Antibody binding at a helical face of acyl carrier protein

The binder, an antibody Fv, covers a mostly helical surface of a bacterial acyl carrier protein, where hydrophobic side chains and threonines lie among many acidic residues. Every structure and effect described here is computed, and none is measured.

Target: MSDDVFAAVARLLREELDLAGELRPEMRLVEDLELDSIRLLTLATAVEDRFFICLDEADEEAIVTLGDLVAVIAARRGGRDGE

Starting design: VH: QVQLQESGPGLVAPSQSLSITCTVSGFSRTLKYMNWVRQPPGKGLEWLGMILSNGLTTYNSALKSRLSISKDNSKSQVFLKMNSLHTDDTARYYCARITSRGLDYWGQGTTVTVSS VL: DIVLTQSPASLSASVGETVTITCRASGNIKKRLAWYQQKQGKSPQLLVYYSDRLADGVPSRFSGSGSGTQYSLKINSLQPDDFGSYYCQHNYSLLTFGGGTKLEIK

Here is the predicted structure of the unmutated complex.
């Protein structure tokens, strides 16, 4: 389940942001993947479009790693329609 | 309710430096994705740069060598500094916050005139 | 850097008319384009993001469209409150604005 979302996010990062190399859940978006402000904004909009979710400011502040991003996506998708 | 308020010097001489402060107040005081945008009299909007909540910055390529954006989270303030001012830098300067939807929070702007 | 070219630079129209403003990008910006309205003496306000999504509270007579390098803002049935300046902006690589379109009452 989260592996499914991780794979989709990894694909999105490679396609939209042209990231190369191995992607791991513990990698930090800024410090390890070196995403600048514009690329972080691009990532947020691509995630919303790909997964049909809205990321608010609280979501974006909670996201430090790829794993965090995956968890927020999973929560937003799974929490919308109940259990 | 989020409010953005710019505060600047009004009048500055050419070759000097410009410093403008944006103060964030209201329900949300986060300094996430804060931007500076200027508008010369009778002209269009020009994006100057952005600072993230973690301090990372990105600047307009043409102006990058003269710009510095910084912040003080404890005061909920973002700062713009511009060096080596020209009369062409006369403009209304706005701070604005970008979200995944765009620049949807703007201050009222402050006018800076660069003149001898 | 990607350059946005807005056209027309100015436009005169009557209340009730439908107008279209265009924004051409010098490279593919993958729908990462927003539209802003600015009334004289006021701060800009977001109208449209991601090419065709309306910002909260924007009347449905506004619509955006486009992909790749060609984008448009359409305003159906102009109201007196719609006159002012309109700007496109991309957030694909930087946050560059177009040159603006001034919409005036005929």
């Amino acid at each position: 389940m989260s592996d499914d979302v991780f794979a989709a996010v990894a694909r999105l990062l490679r396609e939209e942001l042209d990231l190369a190399g191995e992607l791991r859940p513990e990698m930090r978006l800024v410090e390890d993947l070196e995403l600048d402000s514009i690329r972080l904004l691009t990532l947020a909009t691509a995630v919303e479009d790909r997964f049909f979710i809205c990321l608010d400011e609280a979501d974006e502040e909670a996201i430090v790693t790829l794993g965090d991003l995956v968890a927020v996506i999973a929560a937003r998708r799974g929490g919308r329609d109940g259990e | 309710q989020v409010q953005l308020q710019e505060s600047g010097p009004g009048l500055v001489a050419p070759s000097q430096s410009l410093s403008i402060t944006c103060t964030v107040s209201g329900f949300s005081r986060t300094l996430k994705y804060m931007n500076w945008v200027r508008q010369p009299p009778g002209k269009g909007l020009e994006w100057l740069g952005m600072i993230l909540s973690n301090g990372l910055t990105t600047y307009n390529s043409a102006l990058k060598s003269r710009l510095s954006i910084s912040k003080d989270n404890s005061k909920s303030q973002v700062f713009l500094k511009m060096n080596s001012l020209h009369t062409d830098d006369t403009a209304r300067y706005y701070c604005a916050r970008i979200t995944s939807r765009g620049l949807d929070y703007w201050g009222q702007g402050t006018t800076v005139t660069v003149s001898s | 850097d990607i350059v946005l070219t807005q056209s027309p630079a100015s436009l005169s129209a009557s209340v009730g008319e439908t107008v279209t403003i265009t924004c051409r990008a010098s490279g593919n910006i993958k729908k990462r384009l927003a539209w802003y309205q600015q009334k004289q003496g006021k701060s800009p306000q977001l109208l449209v993001y991601y090419s065709d999504r309306l910002a909260d509270g924007v009347p449905s007579r506004f619509s955006g469209s486009g992909s790749g390098t060609q984008y448009s803002l359409k305003i159906n049935s102009l109201q007196p409150d719609d006159f002012g300046s309109y700007y496109c902006q991309h957030n694909y690589s930087l946050l560059t604005f177009g040159g603006g379109t001034k919409l005036e009452i005929k």

Numbering runs sequentially along each chain, and residues without a heavy-chain or light-chain label belong to the target. Each variant is built on and compared with the current lead, initially the starting design, and only improvements carry forward.

Heavy-chain Ser28 has no steady contact, heavy-chain Leu52 rests on Ser37 and Leu40, and light-chain Arg32 salt-bridges Glu16 and touches Thr42. With heavy-chain S28A/L52D and light-chain R32Y, would the binder hold on more firmly? Yes, it is predicted to, and this becomes the current lead. The aspartate keeps only Ser37, while the tyrosine hydrogen-bonds to Glu16 and covers Thr42 and Thr45. A ring may suit those threonines, though no swap is tested alone.

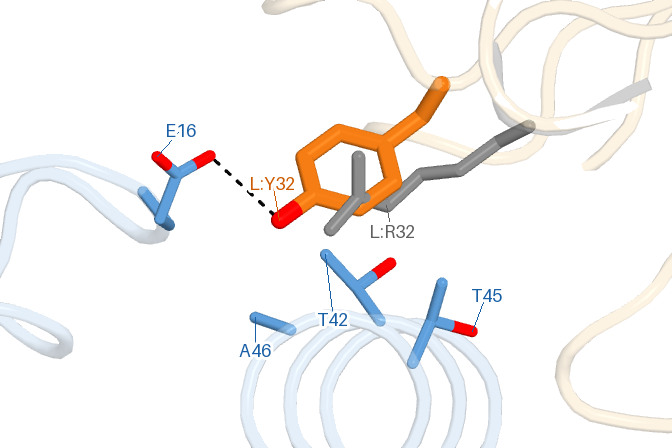
Light-chain R32Y, old side chain gray and new orange, with target Glu16, Thr42, Thr45 and Ala46 in blue. The close-ups each come from a single predicted structure, whose polar contacts are dashed; some don't hold up in repeat predictions, and the text doesn't count them.

Heavy-chain Leu56 lies against Asp36 and Ser37, and light-chain Leu94 grazes Ile38. How does heavy-chain L56V with light-chain L94Y change binding? It leaves predicted binding as is. The valine loses both contacts and the tyrosine still only grazes Ile38, suggesting that both positions are peripheral.

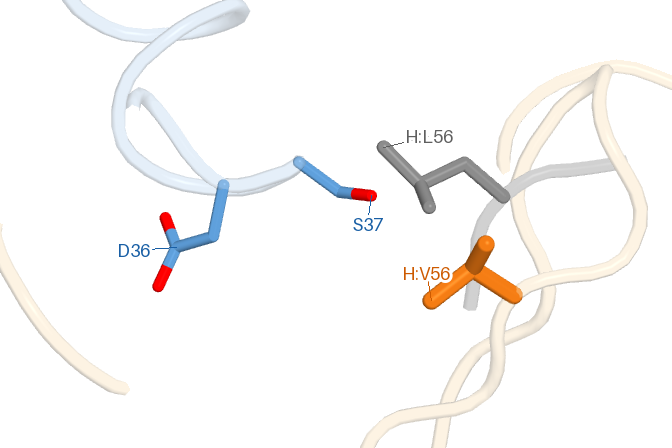
Heavy-chain L56V with Asp36 and Ser37.

Heavy-chain Leu31 brushes Glu57, while light-chain Tyr92, in CDR-L3, hydrogen-bonds with Glu16, Asp18 and Arg39. Is heavy-chain L31W with light-chain Y92E deleterious? Yes, predicted binding falls, and no reliable pose emerges. A carboxylate beside Glu16 and Asp18 may be repelled, but the two swaps cannot be separated.

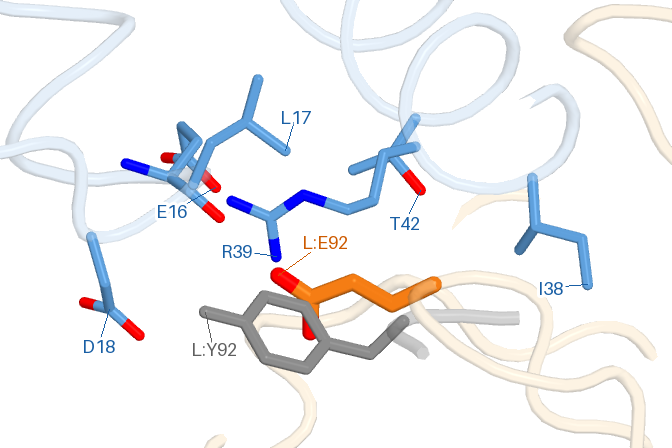
Light-chain Y92E with Glu16, Asp18 and Arg39.

Heavy-chain Ile98, in CDR-H3, sits against Leu41, light-chain Tyr92 makes those same hydrogen bonds, and light-chain Leu95 skims Ile38. Does heavy-chain I98A with light-chain Y92D/L95I leave binding better or worse? Far worse, by prediction. The pose is too uncertain to read, but lost hydrophobic cover on Leu41 and another acid near Asp18 are plausible causes.

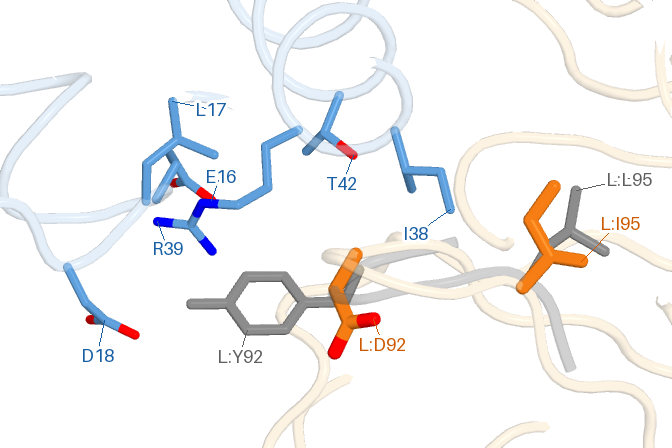
Light-chain Y92D/L95I with Glu16, Asp18, Ile38 and Arg39.

Heavy-chain Arg29 grazes Glu57, and heavy-chain Met50, in CDR-H2, presses on Ser37 and Ile38. What is the verdict on heavy-chain R29S/M50W? Unfavorable: much weaker predicted binding, with no dependable pose. A rigid indole may not fit where flexible methionine does, although losing the arginine could also matter.

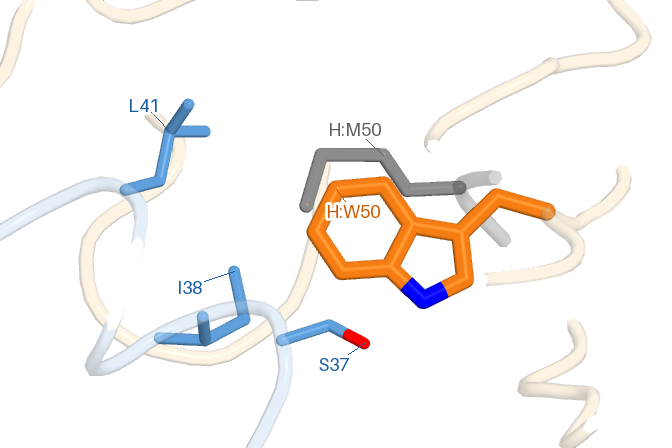
Heavy-chain M50W with Ser37, Ile38 and Leu41.

Light-chain Tyr50, in CDR-L2, leans on Asp49, and light-chain Leu94 brushes Ile38. Would light-chain Y50N/L94S give a firmer hold? Yes, the modelled hold is firmer, and both swaps are kept. The asparagine only skims Thr45 and the serine Ile38, but light-chain Tyr92 gains packing and a backbone hydrogen bond with Thr42. Smaller side chains may let the light chain settle better.

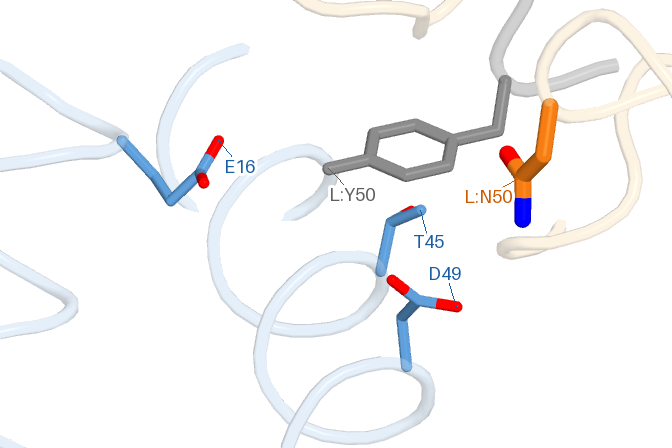
Light-chain Y50N with Glu16, Thr45 and Asp49.

Heavy-chain Tyr33 touches Leu41, heavy-chain Ser53 hydrogen-bonds to Glu60, and light-chain Tyr32 engages Glu16, Thr42 and Thr45. What does heavy-chain Y33T/S53T with light-chain Y32W do? It erodes predicted binding. The Glu60 bond survives, but heavy-chain Thr33 misses Leu41, and the tryptophan reaches Ala46 while losing the hydrogen bond to Glu16. Extra packing apparently cannot replace what the tyrosines supply.

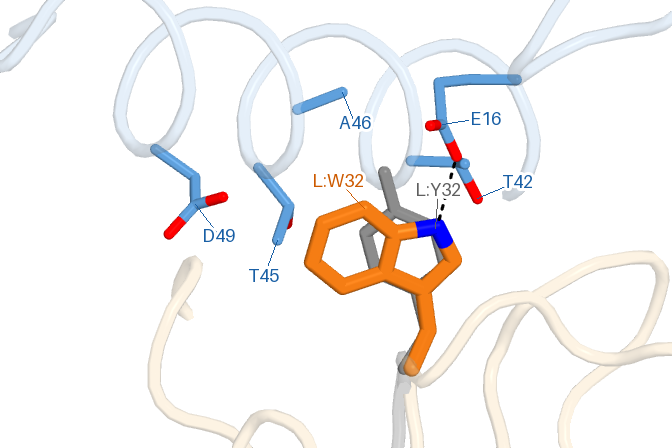
Light-chain Y32W with Glu16, Thr42, Thr45 and Ala46.

Light-chain Tyr32 bonds to Glu16 and covers both threonines, while light-chain Ser94 grazes Ile38. Is restoring their starting residues, through light-chain Y32R/S94L, deleterious? Yes, strongly so in the prediction. The arginine retains only Thr45 and the leucine adds little at Ile38, which suggests that the ring is missed.

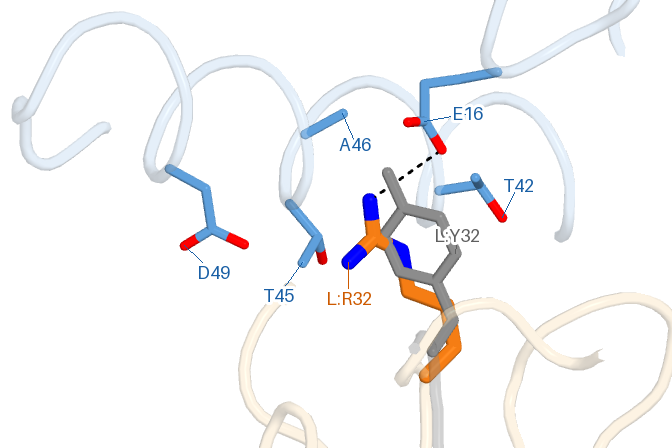
Light-chain Y32R with Glu16, Thr42 and Thr45.

Heavy-chain Leu31 rests on Ala44 and Glu60 in the current lead, and light-chain Tyr32 spans Glu16 and the threonines. Is binding better or worse with heavy-chain L31I and light-chain Y32R? It is computed to be far worse. The isoleucine has no steady contact, and the arginine salt-bridges Glu16 but leaves both threonines. Charge pairing seems a poor substitute for packing here.

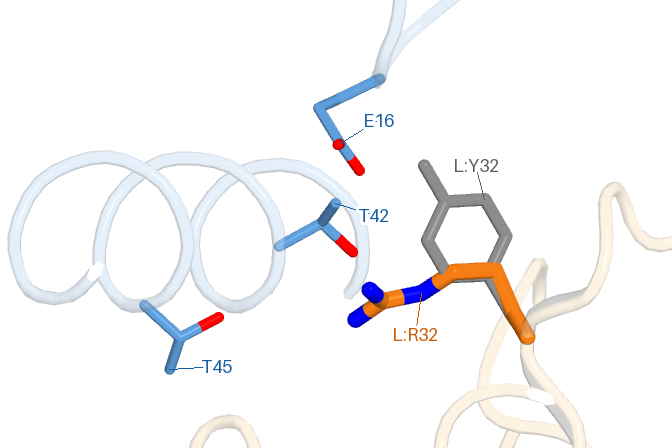
Light-chain Y32R with Glu16, Thr42 and Thr45, the old binder overlaid on the new pose.

Heavy-chain Phe27 has no steady contact, and light-chain Leu95 skims Ile38. What is the verdict on heavy-chain F27Y with light-chain L95F? Unfavorable: much weaker modelled binding. The new tyrosine stays off the target and the new phenylalanine meets Ile38 and Leu41, while hydrogen bonds from heavy-chain Thr58 to Ser37 and light-chain Tyr92 to Glu16 disappear. Either swap might be shifting the interface.

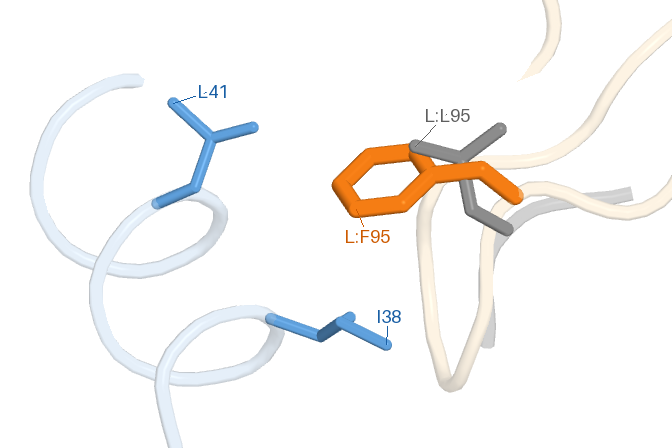
Light-chain L95F with Ile38 and Leu41.

Heavy-chain Leu31 contacts Ala44 and Glu60, and heavy-chain Thr99 just reaches Leu41. Would heavy-chain L31K/T99D hold the target more firmly? No, about as firmly as before, by prediction. The lysine salt-bridges Glu48 and lies along Asp56 and Glu60, while the aspartate stays marginal. The new bridge may merely offset lost packing or the added acid.

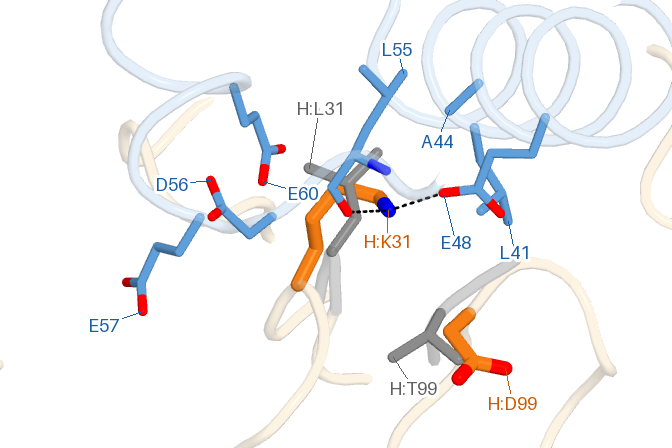
Heavy-chain L31K/T99D with Leu41, Ala44, Glu48, Asp56 and Glu60.

Light-chain Asn50 brushes Thr45, and light-chain Tyr92 hydrogen-bonds with Glu16, Asp18 and Thr42. How does light-chain N50T/Y92N change binding? It weakens predicted binding. The threonine makes only glancing contacts, and light-chain Asn92 loses the bonds and merely grazes Ile38 and Arg39. Since asparagine is neutral, the tyrosine's reach and ring probably matter apart from any charge effect.

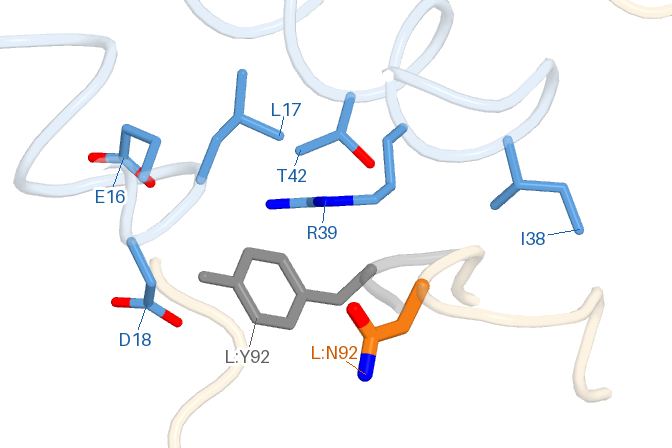
Light-chain Y92N with Glu16, Asp18, Ile38, Arg39 and Thr42.

Heavy-chain Leu31, in CDR-H1, sits on Ala44 and Glu60, and light-chain Leu95 grazes Ile38. Is heavy-chain L31W with light-chain L95F deleterious? No, it is predicted to be advantageous and becomes the current lead. The tryptophan adds Leu55 and Asp59 to the leucine's contacts, while the phenylalanine only skims Ile38, so the broad indole is the likelier contributor. Both swaps appear in earlier losing variants, a reminder that context matters.

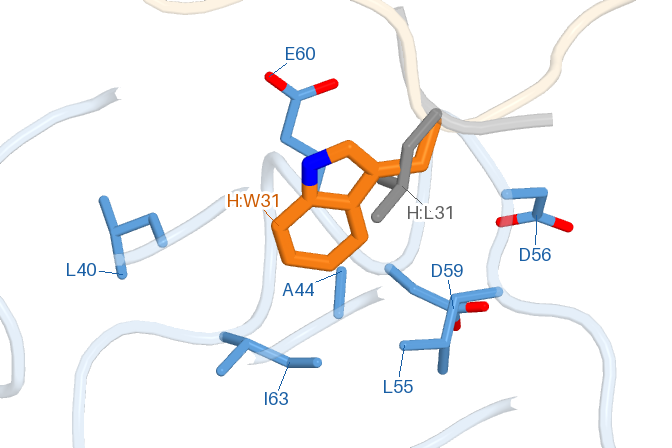
Heavy-chain L31W with Ala44, Leu55, Asp59 and Glu60.

Heavy-chain Asp52 lies near the like-charged Glu60, and light-chain Asn91 makes a backbone hydrogen bond to Thr42. Does heavy-chain D52F with light-chain N91S bind better or worse? Far worse, as modelled. The phenylalanine covers Ser37 and Leu40, but the serine loses the Thr42 bond and heavy-chain Trp31 leaves Ala44 and Leu55. Added bulk may displace the neighboring loop, outweighing any relief from repulsion.

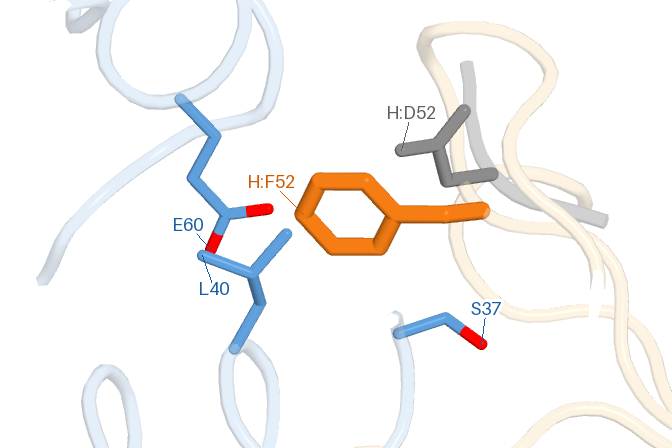
Heavy-chain D52F with Ser37, Leu40 and Glu60.

Heavy-chain Thr30 skims Leu55 through Glu57, and heavy-chain Trp31 covers Ala44, Leu55, Asp59 and Glu60. What is the verdict on heavy-chain T30S/W31K? Unfavorable: far weaker predicted binding. Both new residues only brush Glu57, and the lysine does not form the Glu48 bridge seen earlier. Losing the indole's packing probably explains much of the drop.

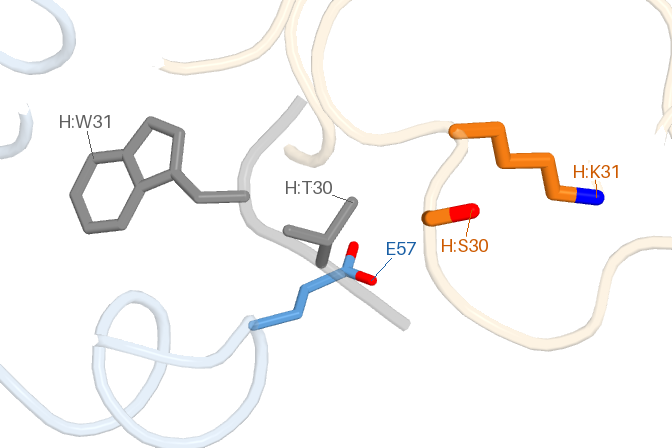
Heavy-chain T30S/W31K with Glu57, the old binder overlaid on the new pose.

Heavy-chain Lys32 salt-bridges Glu57, and light-chain Ser93 lightly touches Ile38 and Arg39. Would heavy-chain K32Q with light-chain S93T hold more firmly? Yes, by prediction, and both swaps carry forward. The glutamine only grazes Glu60, but the threonine rests against Arg39, which also gains a hydrogen bond from the light-chain Tyr92 backbone. A snugger CDR-L3 may outweigh the lost bridge.

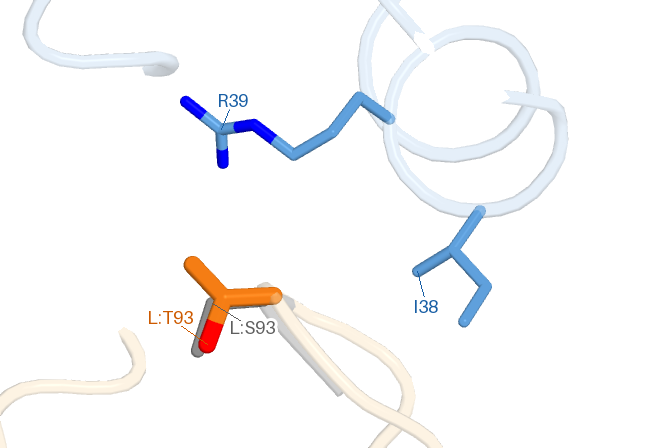
Light-chain S93T with Ile38 and Arg39.

Heavy-chain Arg29 brushes Asp56 through Ala58, and heavy-chain Leu56 grazes Ser37. How does heavy-chain R29V/L56F change binding? It sharply erodes predicted binding. The valine has no steady contact, the phenylalanine stays marginal, and heavy-chain Trp31 loses Ala44, Leu55 and Glu60. The swapped residues' own contacts explain little, so a shift of CDR-H1 may be responsible.

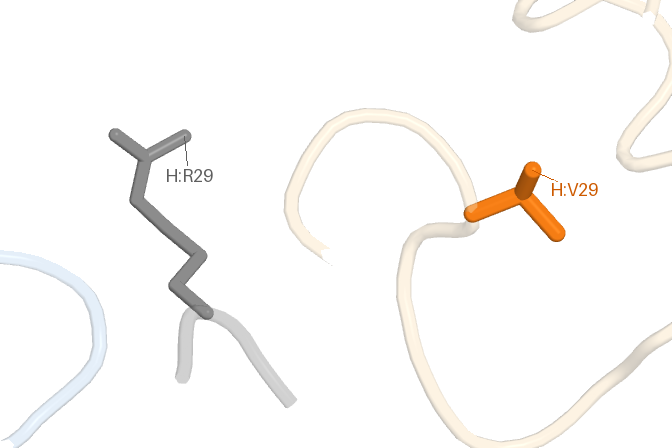
Heavy-chain R29V, the old binder overlaid on the new pose, with no target residue near enough to draw.

Heavy-chain Ala28 skims Glu57, light-chain Ser51 has no steady contact, and light-chain Phe95 brushes Ile38. Is heavy-chain A28S with light-chain S51A/F95L deleterious? No, it is predicted to be neutral, and the current lead stands. Contacts at these positions are unchanged, suggesting that the earlier gains owe little to heavy-chain S28A or light-chain L95F.

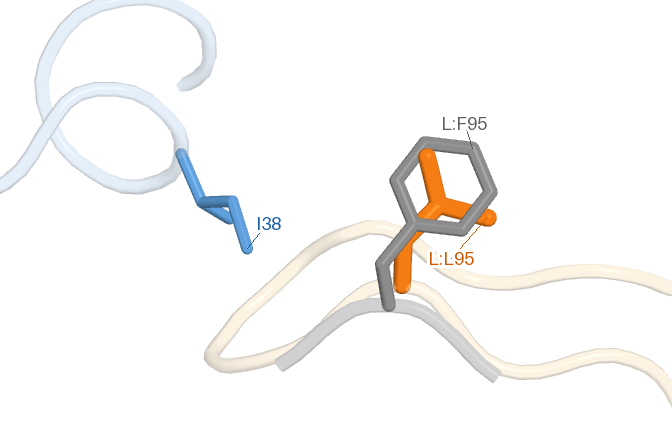
Light-chain F95L with Ile38.

The best design overall carries heavy-chain S28A/L31W/K32Q/L52D and light-chain R32Y/Y50N/S93T/L94S/L95F. It is predicted to bind far better than the start, with a confidently modelled interface.

Final design: VH: QVQLQESGPGLVAPSQSLSITCTVSGFARTWQYMNWVRQPPGKGLEWLGMIDSNGLTTYNSALKSRLSISKDNSKSQVFLKMNSLHTDDTARYYCARITSRGLDYWGQGTTVTVSS VL: DIVLTQSPASLSASVGETVTITCRASGNIKKYLAWYQQKQGKSPQLLVYNSDRLADGVPSRFSGSGSGTQYSLKINSLQPDDFGSYYCQHNYTSFTFGGGTKLEIK

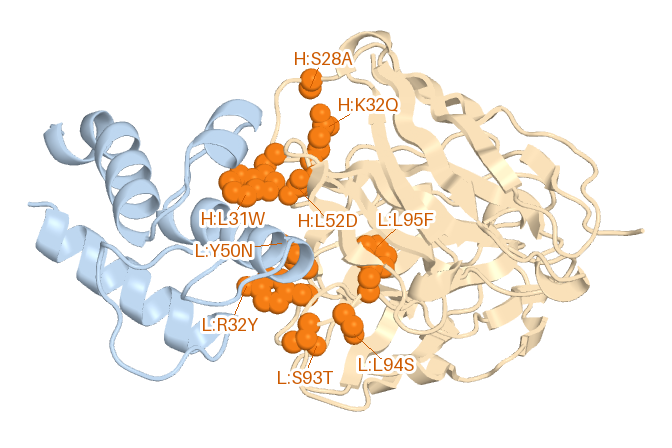
The final complex, target pale blue and binder pale orange, with side chains that differ from the start as orange spheres.

On this acidic target, the predictions favor aromatic packing combined with hydrogen bonds over additional salt bridges. Heavy-chain position 31 does best with tryptophan across Leu40, Ala44, Leu55 and Glu60, and light-chain positions 32 and 92 with tyrosines that bond to Glu16 and cover Thr42. Heavy-chain Tyr33, Met50 and Ile98 supply the packing over Ser37, Ile38 and Leu41. Compact polar residues are favored at heavy-chain position 52 and light-chain positions 50, 93 and 94.

The predictions argue against acidic or short side chains at light-chain position 92, arginine at light-chain position 32, large rings at heavy-chain positions 50 and 52, and removing heavy-chain Arg29. Because every variant combines swaps, each of these preferences remains an inference.